The surface we are covering is largely nonpolar: a stretch of strands and loops, with a helix along one side. It belongs to an OmpA family protein from Aromatoleum sp., and the sequence may represent just one domain.

Here is the target: MKGLSGSGDIALQVRDDGALQLLLPGADAFSRGAEEPKASLRDALDRIAAVLAPMTATDVQIFGHTDSMASELHNLQLSIRRAEKVAEYLRSRGVALSRLRADGKGESEPIADNRTEEGRAKNRRVEIIVRPLVR

And here is our starting design, a 70-residue minibinder: SAREELRRHLERMRDLEEFFRGLKELARELYGDDPERYERTYRRIEEEEEYVRRRNRERLERILRRIEEE

The predicted pose of the binder on its target:
């Protein structure tokens, strides 16, 4: 079975509470210890922003995540900065600032084994949650 | 007042329609070249939309009964 090309590695799931979850794969999203998105992540964000920008009645929350290779405090701070950089990028592509919230989870929510580089690369990721605004 | 509640409910329903339309568009943008993944994601979006529509219908009926009682 062949995988599909492009930024098709983005995982999209509709949550039980009706929110949309976008999981952006970490393998090529950030260099180790870096907060700036790589080109592959920026390409995915361009496609996401094109759809999200006109959906003006939505809240967009961004969570950064790290592997476990640095201190807990460092990882929390790095994850927040990663989320902030993603939010800034989405804003530059037309998503209104008032809709964007950036948070960090540090190393606290691994999705793969931190004892292998393959697992750590998966843990270095960004999660985007899109919700309708409820007034 | 119940009439103000009705107006807010109708606005919310419109916003939710736009939200689910946007989710379907995002699924096409991300998965348009993967038919199986696209169909599965699209169906999941429709299931959630139907659930929300049913819940909102029940709320609408309660609001309308209150207006009738005024």
């Amino acid at each position: 079975m062949k995988g599909l090309s492009g930024s098709g590695d983005i995982a999209l799931q509709v949550r039980d509470d009706g929110a949309l979850q976008l999981l952006l794969p970490g393998a090529d999203a950030f260099s180790r210890g870096a907060e700036e998105p790589k080109a592959s992540l920026r390409d995915a964000l361009d496609r996401i922003a094109a759809v999200l920008a006109p959906m003006t009645a939505t809240d967009v929350q961004i969570f950064g995540h790290t592997d476990s290779m640095a201190s807990e405090l460092h990882n929390l701070q790095l994850s927040i900065r990663r989320a902030e950089k993603v939010a800034e990028y989405l804003r530059s592509r037309g998503v209104a600032l008032s809709r964007l919230r950036a948070d960090g989870k540090g190393e606290s929510e691994p999705i793969a084994d931190n004892r292998t580089e393959e697992g750590r690369a998966k843990n270095r990721r960004v999660e985007i949650i899109v919700r309708p605004l409820v007034r | 007042s119940a009439r103000e509640e009705l107006r807010r409910h109708l606005e919310r329903m419109r916003d939710l329609e736009e939200f689910f339309r946007g989710l379907k568009e995002l699924a096409r943008e991300l998965y348009g070249d993967d038919p199986e993944r696209y169909e599965r994601t699209y169906r999941r979006i429709e299931e959630e939309e139907e659930y929300v529509r049913r819940r909102n219908r029940e709320r609408l009926e309660r609001i309308l009964r209150r207006i009738e009682e005024e």

The binder's first helix lies across target L12, L20, L22 and V130 on the strands, R47 and V51 on the helix, and the loop around M55. Its second helix meets target L12, V14 and G18. Every structure and binding effect here comes from computation, and none from measurement. Each round makes one or two swaps in the reference, the best design so far.

## Round 1: D15 and L26

We begin with binder D15→Y and L26→W. D15 rests on target A57, while L26 sits among target L12, L22 and V51. The pair is predicted to be strongly deleterious, and the variant has no reliable docking position. Tryptophan may be too bulky for the leucine's place, but we cannot separate its effect from the tyrosine's.

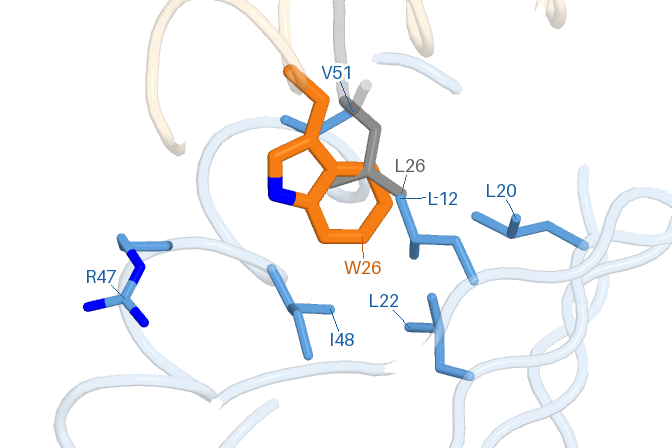
L26→W near target L12, L22 and V51, with the old side chain in gray, the new one in orange and target residues in blue. Only one of the repeated predictions is pictured each time, with dashes for its possible hydrogen bonds; the description keeps to bonds found in a majority of the models.

## Round 2: L30

Next is L30→D, replacing a binder leucine that touches target I10. Predicted affinity is much lower, and the model cannot place the binder with confidence. A likely reason is that aspartate gives up nonpolar contact and brings a charge that is costly to shield from water.

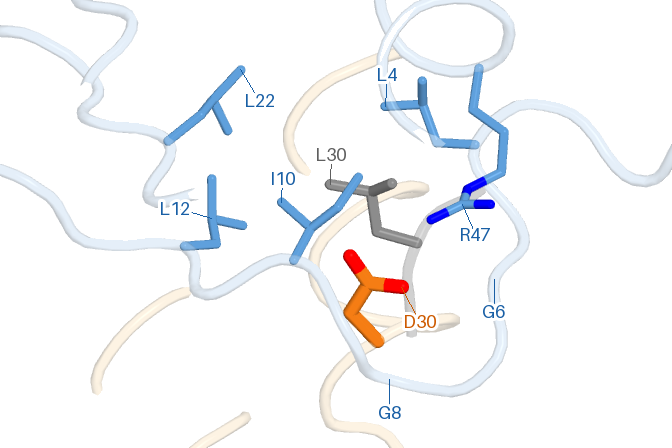
L30→D with target I10, L12, L22 and R47 around it.

## Round 3: F19

Now take F19→M. This binder ring nestles against target M55, T58, V130, R131 and P132. The swap is expected to reduce affinity, and the binding geometry becomes uncertain. Methionine is still hydrophobic, but a thin, flexible chain probably cannot fill the space as a flat ring does.

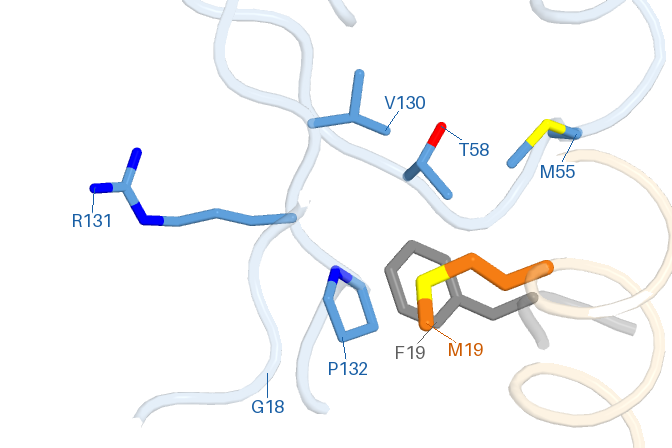
F19→M beside target M55, T58, V130 and P132.

## Round 4: E29 and R37

Here E29→P comes with R37→K. Binder E29 lies against target R47 and V51, with a salt bridge and a backbone hydrogen bond to R47. Binder R37 only grazes target I10 and A11. The predicted effect is negative, with no dependable pose. Proline removes the charge and tends to disturb a helix, so it is the natural suspect, though neither swap is tested alone.

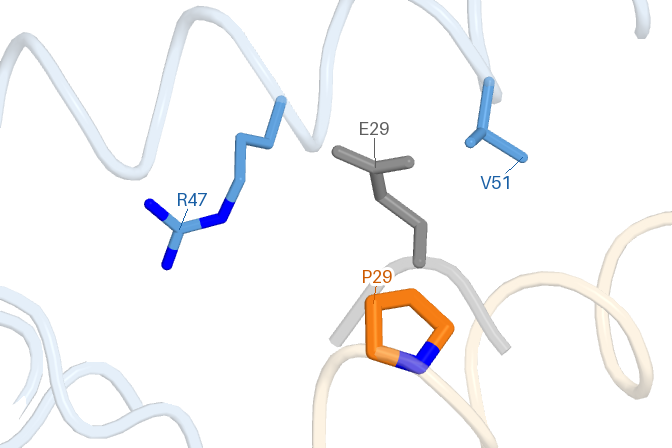
E29→P facing target R47 and V51.

## Round 5: F19

We return to the binder ring between target M55 and P132, this time with F19→L. The variant is inferior by the score, and how it would dock is unclear. With leucine falling short as methionine does, I infer that this site needs the size or shape of a ring as well as hydrophobicity.

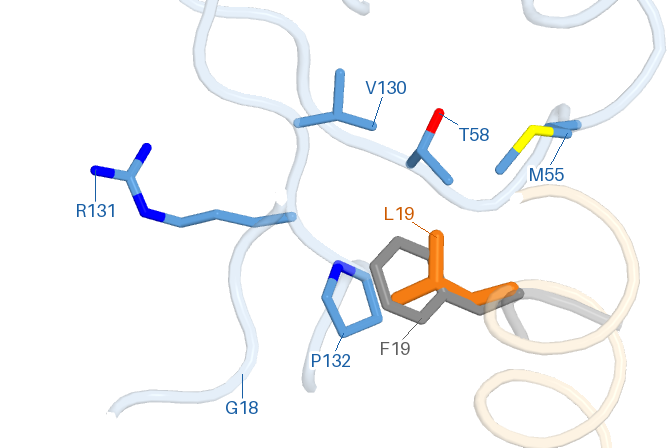
F19→L, laid onto the earlier design's pose, near target M55, T58, V130 and P132.

## Round 6: R44

On the binder's second helix, we try R44→Y. The arginine leans on target V14, hydrogen-bonds to its backbone and pairs with target D16. Predicted affinity is lower, and no convincing complex emerges. Tyrosine cannot form that salt bridge, and its rigid ring may fit this strand edge less well than a flexible chain.

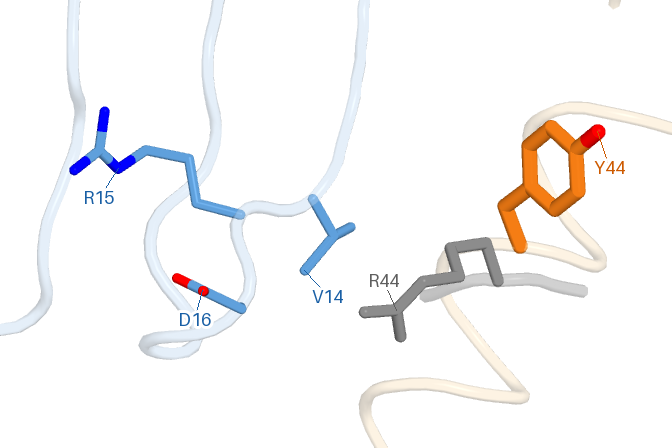
R44→Y alongside target V14, R15 and D16.

## Round 7: L26

The swap L26→Q alters the binder's contact with target L12, L22 and V51. It is expected to reduce affinity sharply, and it leaves the pose unresolved. Glutamine is not far from leucine in size, so the likely trouble is a polar amide among hydrocarbon neighbors.

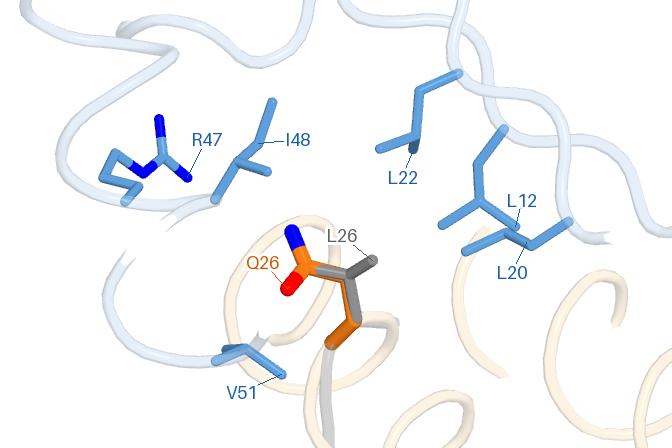
L26→Q, laid onto the earlier design's pose, among target L12, L22 and V51.

## Round 8: R12 and L23

Now we combine R12→Q and L23→A. Binder R12 hydrogen-bonds to the backbone of target R135, and binder L23 presses on target L20. Together, the swaps are predicted to be highly beneficial, and this variant becomes the reference.

Q12 just brushes target V134. A23 still touches target L20, and binder F19 now reaches L20 too. Perhaps the smaller alanine lets the helix settle, or perhaps it helps to remove a positive charge near target R135. We cannot divide the credit.

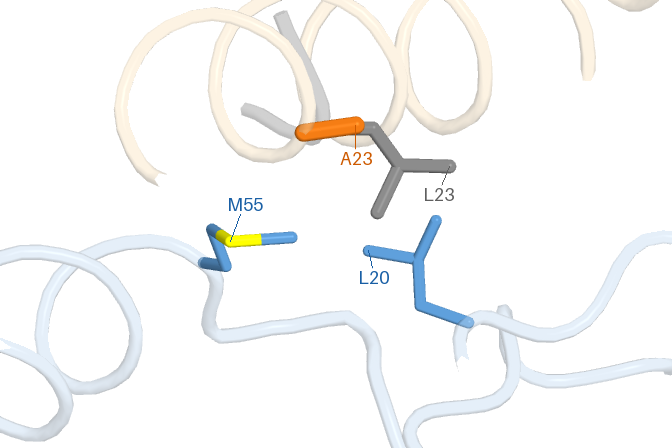
L23→A next to target L20 and M55.

## Round 9: A27

Consider A27→F, where the binder's alanine hardly reaches target L12. The swap is expected to enhance affinity. The new ring lies against L12, plausibly covering nonpolar surface that a methyl group leaves open. F27 joins Q12 and A23 in the reference.

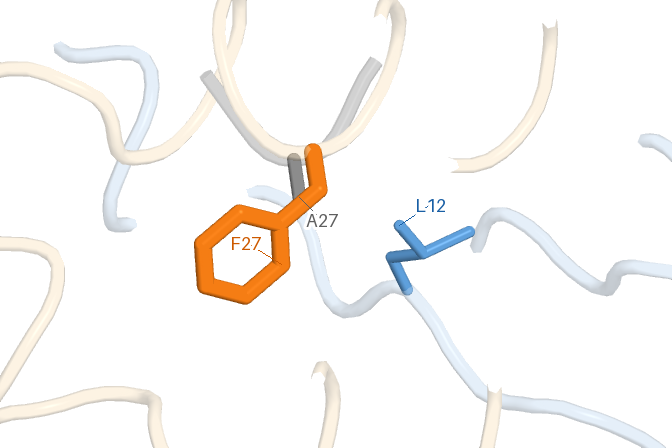
A27→F with target L12.

## Round 10: E18 and F19

We pair E18→Q with F19→Y. Binder E18 has no lasting target contact, while F19 occupies its site, now including target L20. The combination is predicted to be neutral, so the reference stays.

Q18 touches target M55 and hydrogen-bonds to the backbone of P54. Y19 keeps the ring's contacts and adds hydrogen bonds to the backbone of target G18, L20 and V130. Meanwhile binder E48 loses target V14, and binder R55 approaches the like-charged target R135. Gains and losses may cancel.

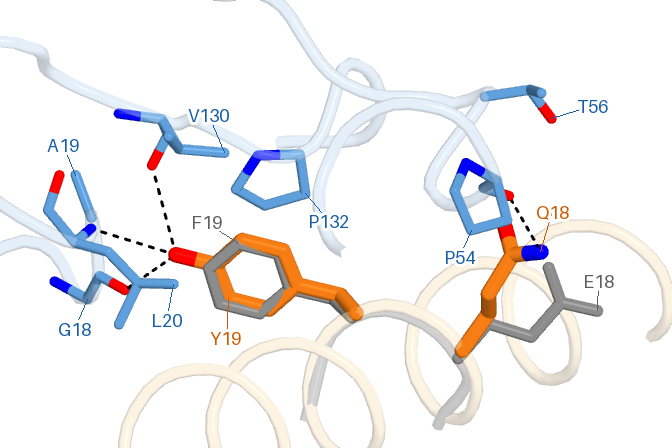
F19→Y and E18→Q with target G18, L20, P54 and V130.

## Round 11: L30

Next comes L30→F. In the current reference, this binder leucine touches target I10 and L12. The variant is inferior by the score. The ring keeps I10 and reaches target I48, but loses L12. Recalling the aspartate, I read this as a site that wants both nonpolar chemistry and leucine's compact shape.

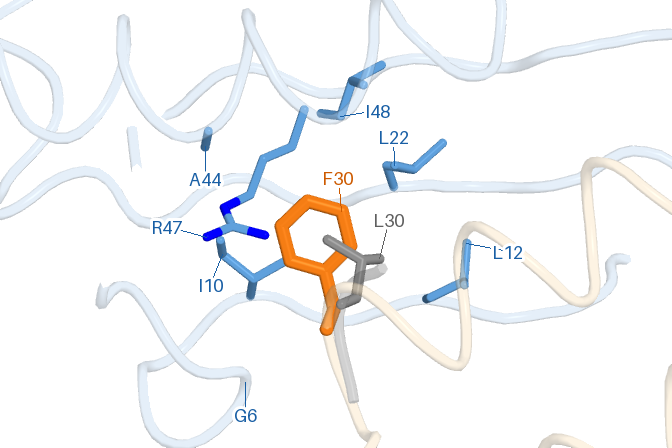
L30→F among target I10, L12, R47 and I48.

## Round 12: E18 and E25

Two binder glutamates become amides, E18→Q and E25→Q. The first has no regular partner, and the second now only skims target V51. Predicted affinity is essentially unchanged, and we keep the reference.

Q18 again meets target P54 and M55, and Q25 rests on V51. Binder E29, however, loses its salt bridge and hydrogen bond to target R47. Either these changes offset one another or they matter little.

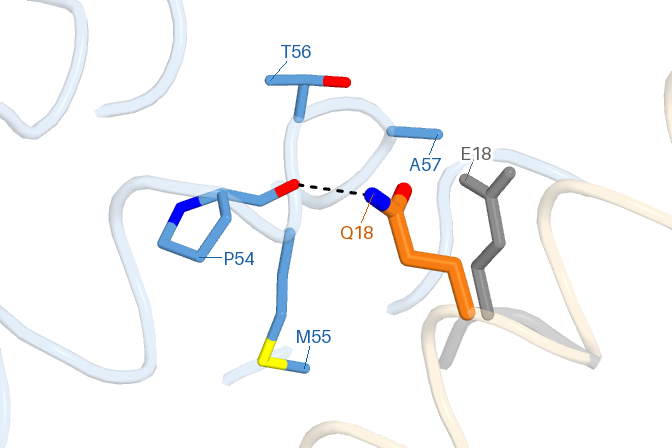
E18→Q near target P54, M55, T56 and A57.

## Round 13: Q12 and Y31

We now make Q12→N and Y31→T. Binder Q12 lies against target V134. Binder Y31 covers target L12 and hydrogen-bonds to the backbone of I10 and L12. The predicted effect is large and negative.

Neither shorter side chain holds a contact. Binder L30 also loses target L12, E48 loses V14, and E29 loses its hydrogen bond to R47. I suspect the missing tyrosine, which supplied both packing and hydrogen bonds, but the asparagine may contribute.

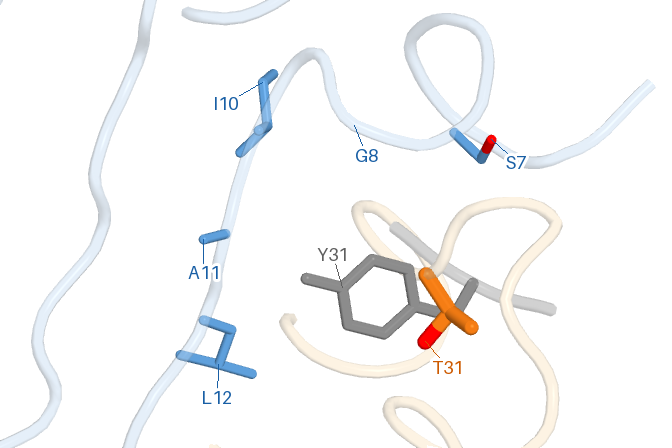
Y31→T beside target I10, A11 and L12.

## Round 14: F19 and L30

This round joins F19→Y, in the site by target M55 and V130, with L30→F, over target I10 and L12. Predicted affinity is far lower.

Y19 makes its backbone hydrogen bonds but drops target R131. F30 trades L12 for target R47 and I48. Binder Y31 picks up target A11, while E29's hydrogen bond to R47 and E48's contact with V14 disappear. L30→F is unfavorable alone and probably contributes here, though the contacts do not clearly explain the larger drop.

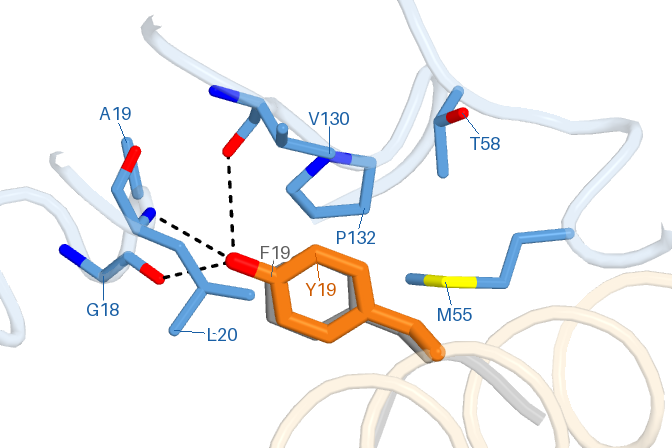
F19→Y with target G18, L20, M55 and V130.

## Round 15: F19

Here is F19→Y by itself, on the binder ring that touches target L20, M55, T58 and V130 through P132. By the score it is level with the reference, which stays.

The tyrosine hydrogen-bonds to the backbone of target G18, L20 and V130 and keeps most of the packing, apart from R131. Those bonds may merely repay the cost of taking a hydroxyl out of water.

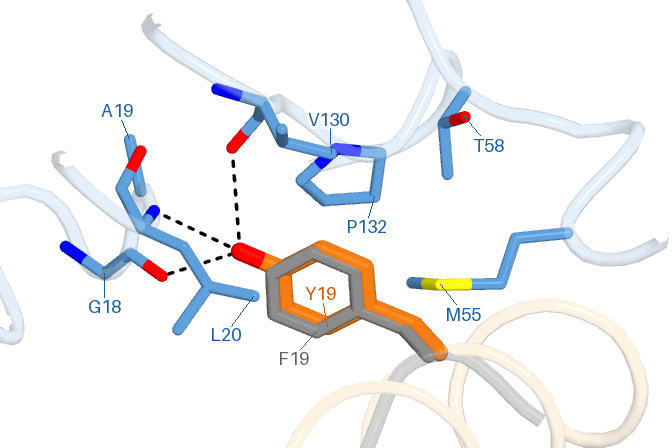
F19→Y near the target backbone at G18, L20 and V130.

## Round 16: R8 and F19

We combine R8→D with F19→Y. Binder R8 makes no persistent target contact, and F19 sits between target L20, M55 and P132. The pair is predicted to be neutral and is not carried forward.

D8 also stays clear of the target, which may be why reversing the charge matters so little. Y19 retains the ring's packing and forms the same backbone hydrogen bonds, and binder L26 touches target L12.

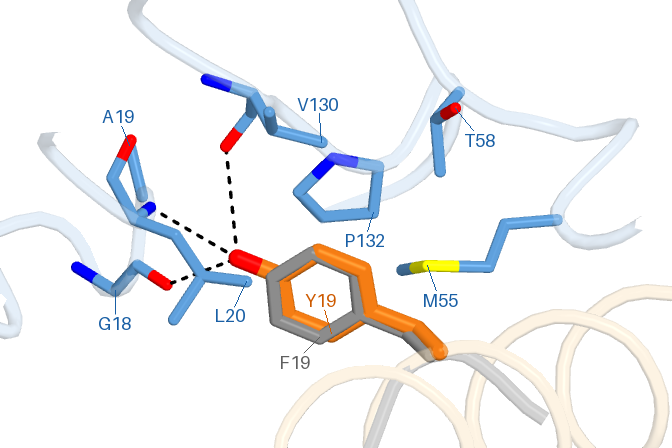
F19→Y surrounded by target L20, M55, T58, V130 and P132.

## What this target wants

The best design is the reference from round 9, carrying R12→Q, L23→A and A27→F. Its modelled interface is confident, and its predicted affinity is much higher than at the start.

Here is its sequence: SAREELRRHLEQMRDLEEFFRGAKELFRELYGDDPERYERTYRRIEEEEEYVRRRNRERLERILRRIEEE

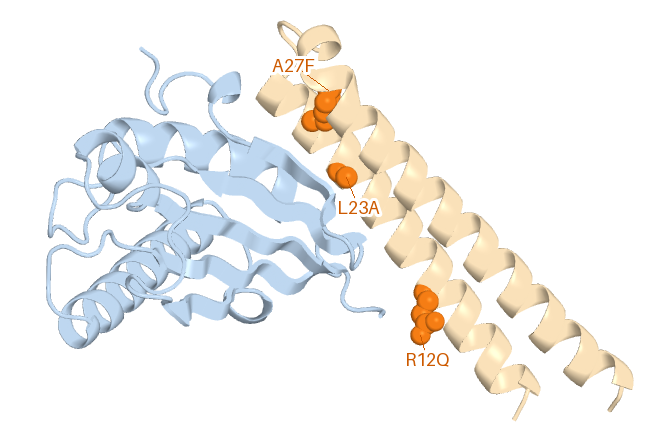
The final complex, with the target pale blue, the binder pale orange and side chains that differ from the start as orange spheres.

So what do the predictions favor? Above all, well-fitted nonpolar side chains along the binder's first helix. Position 19 wants an aromatic ring against target L20, M55, V130 and P132: phenylalanine or tyrosine, rather than methionine or leucine. Leucine suits position 26, against target L22 and V51, and position 30, against I10 and L12. Phenylalanine at 27 adds cover for target L12.

With less certainty, because the evidence comes from paired swaps, they favor glutamine at binder position 12, a small alanine at 23 and tyrosine at 31, bonding to the target's backbone. On the second helix, arginine is preferred to tyrosine at 44, beside target V14.

They argue against glutamine at binder position 26, aspartate or phenylalanine at 30, and probably tryptophan at 26 or proline at 29. Extra hydrogen bonds from positions 18 and 19 bring no predicted gain. In these models, the target responds best to side chains of the right size on its hydrophobic surface.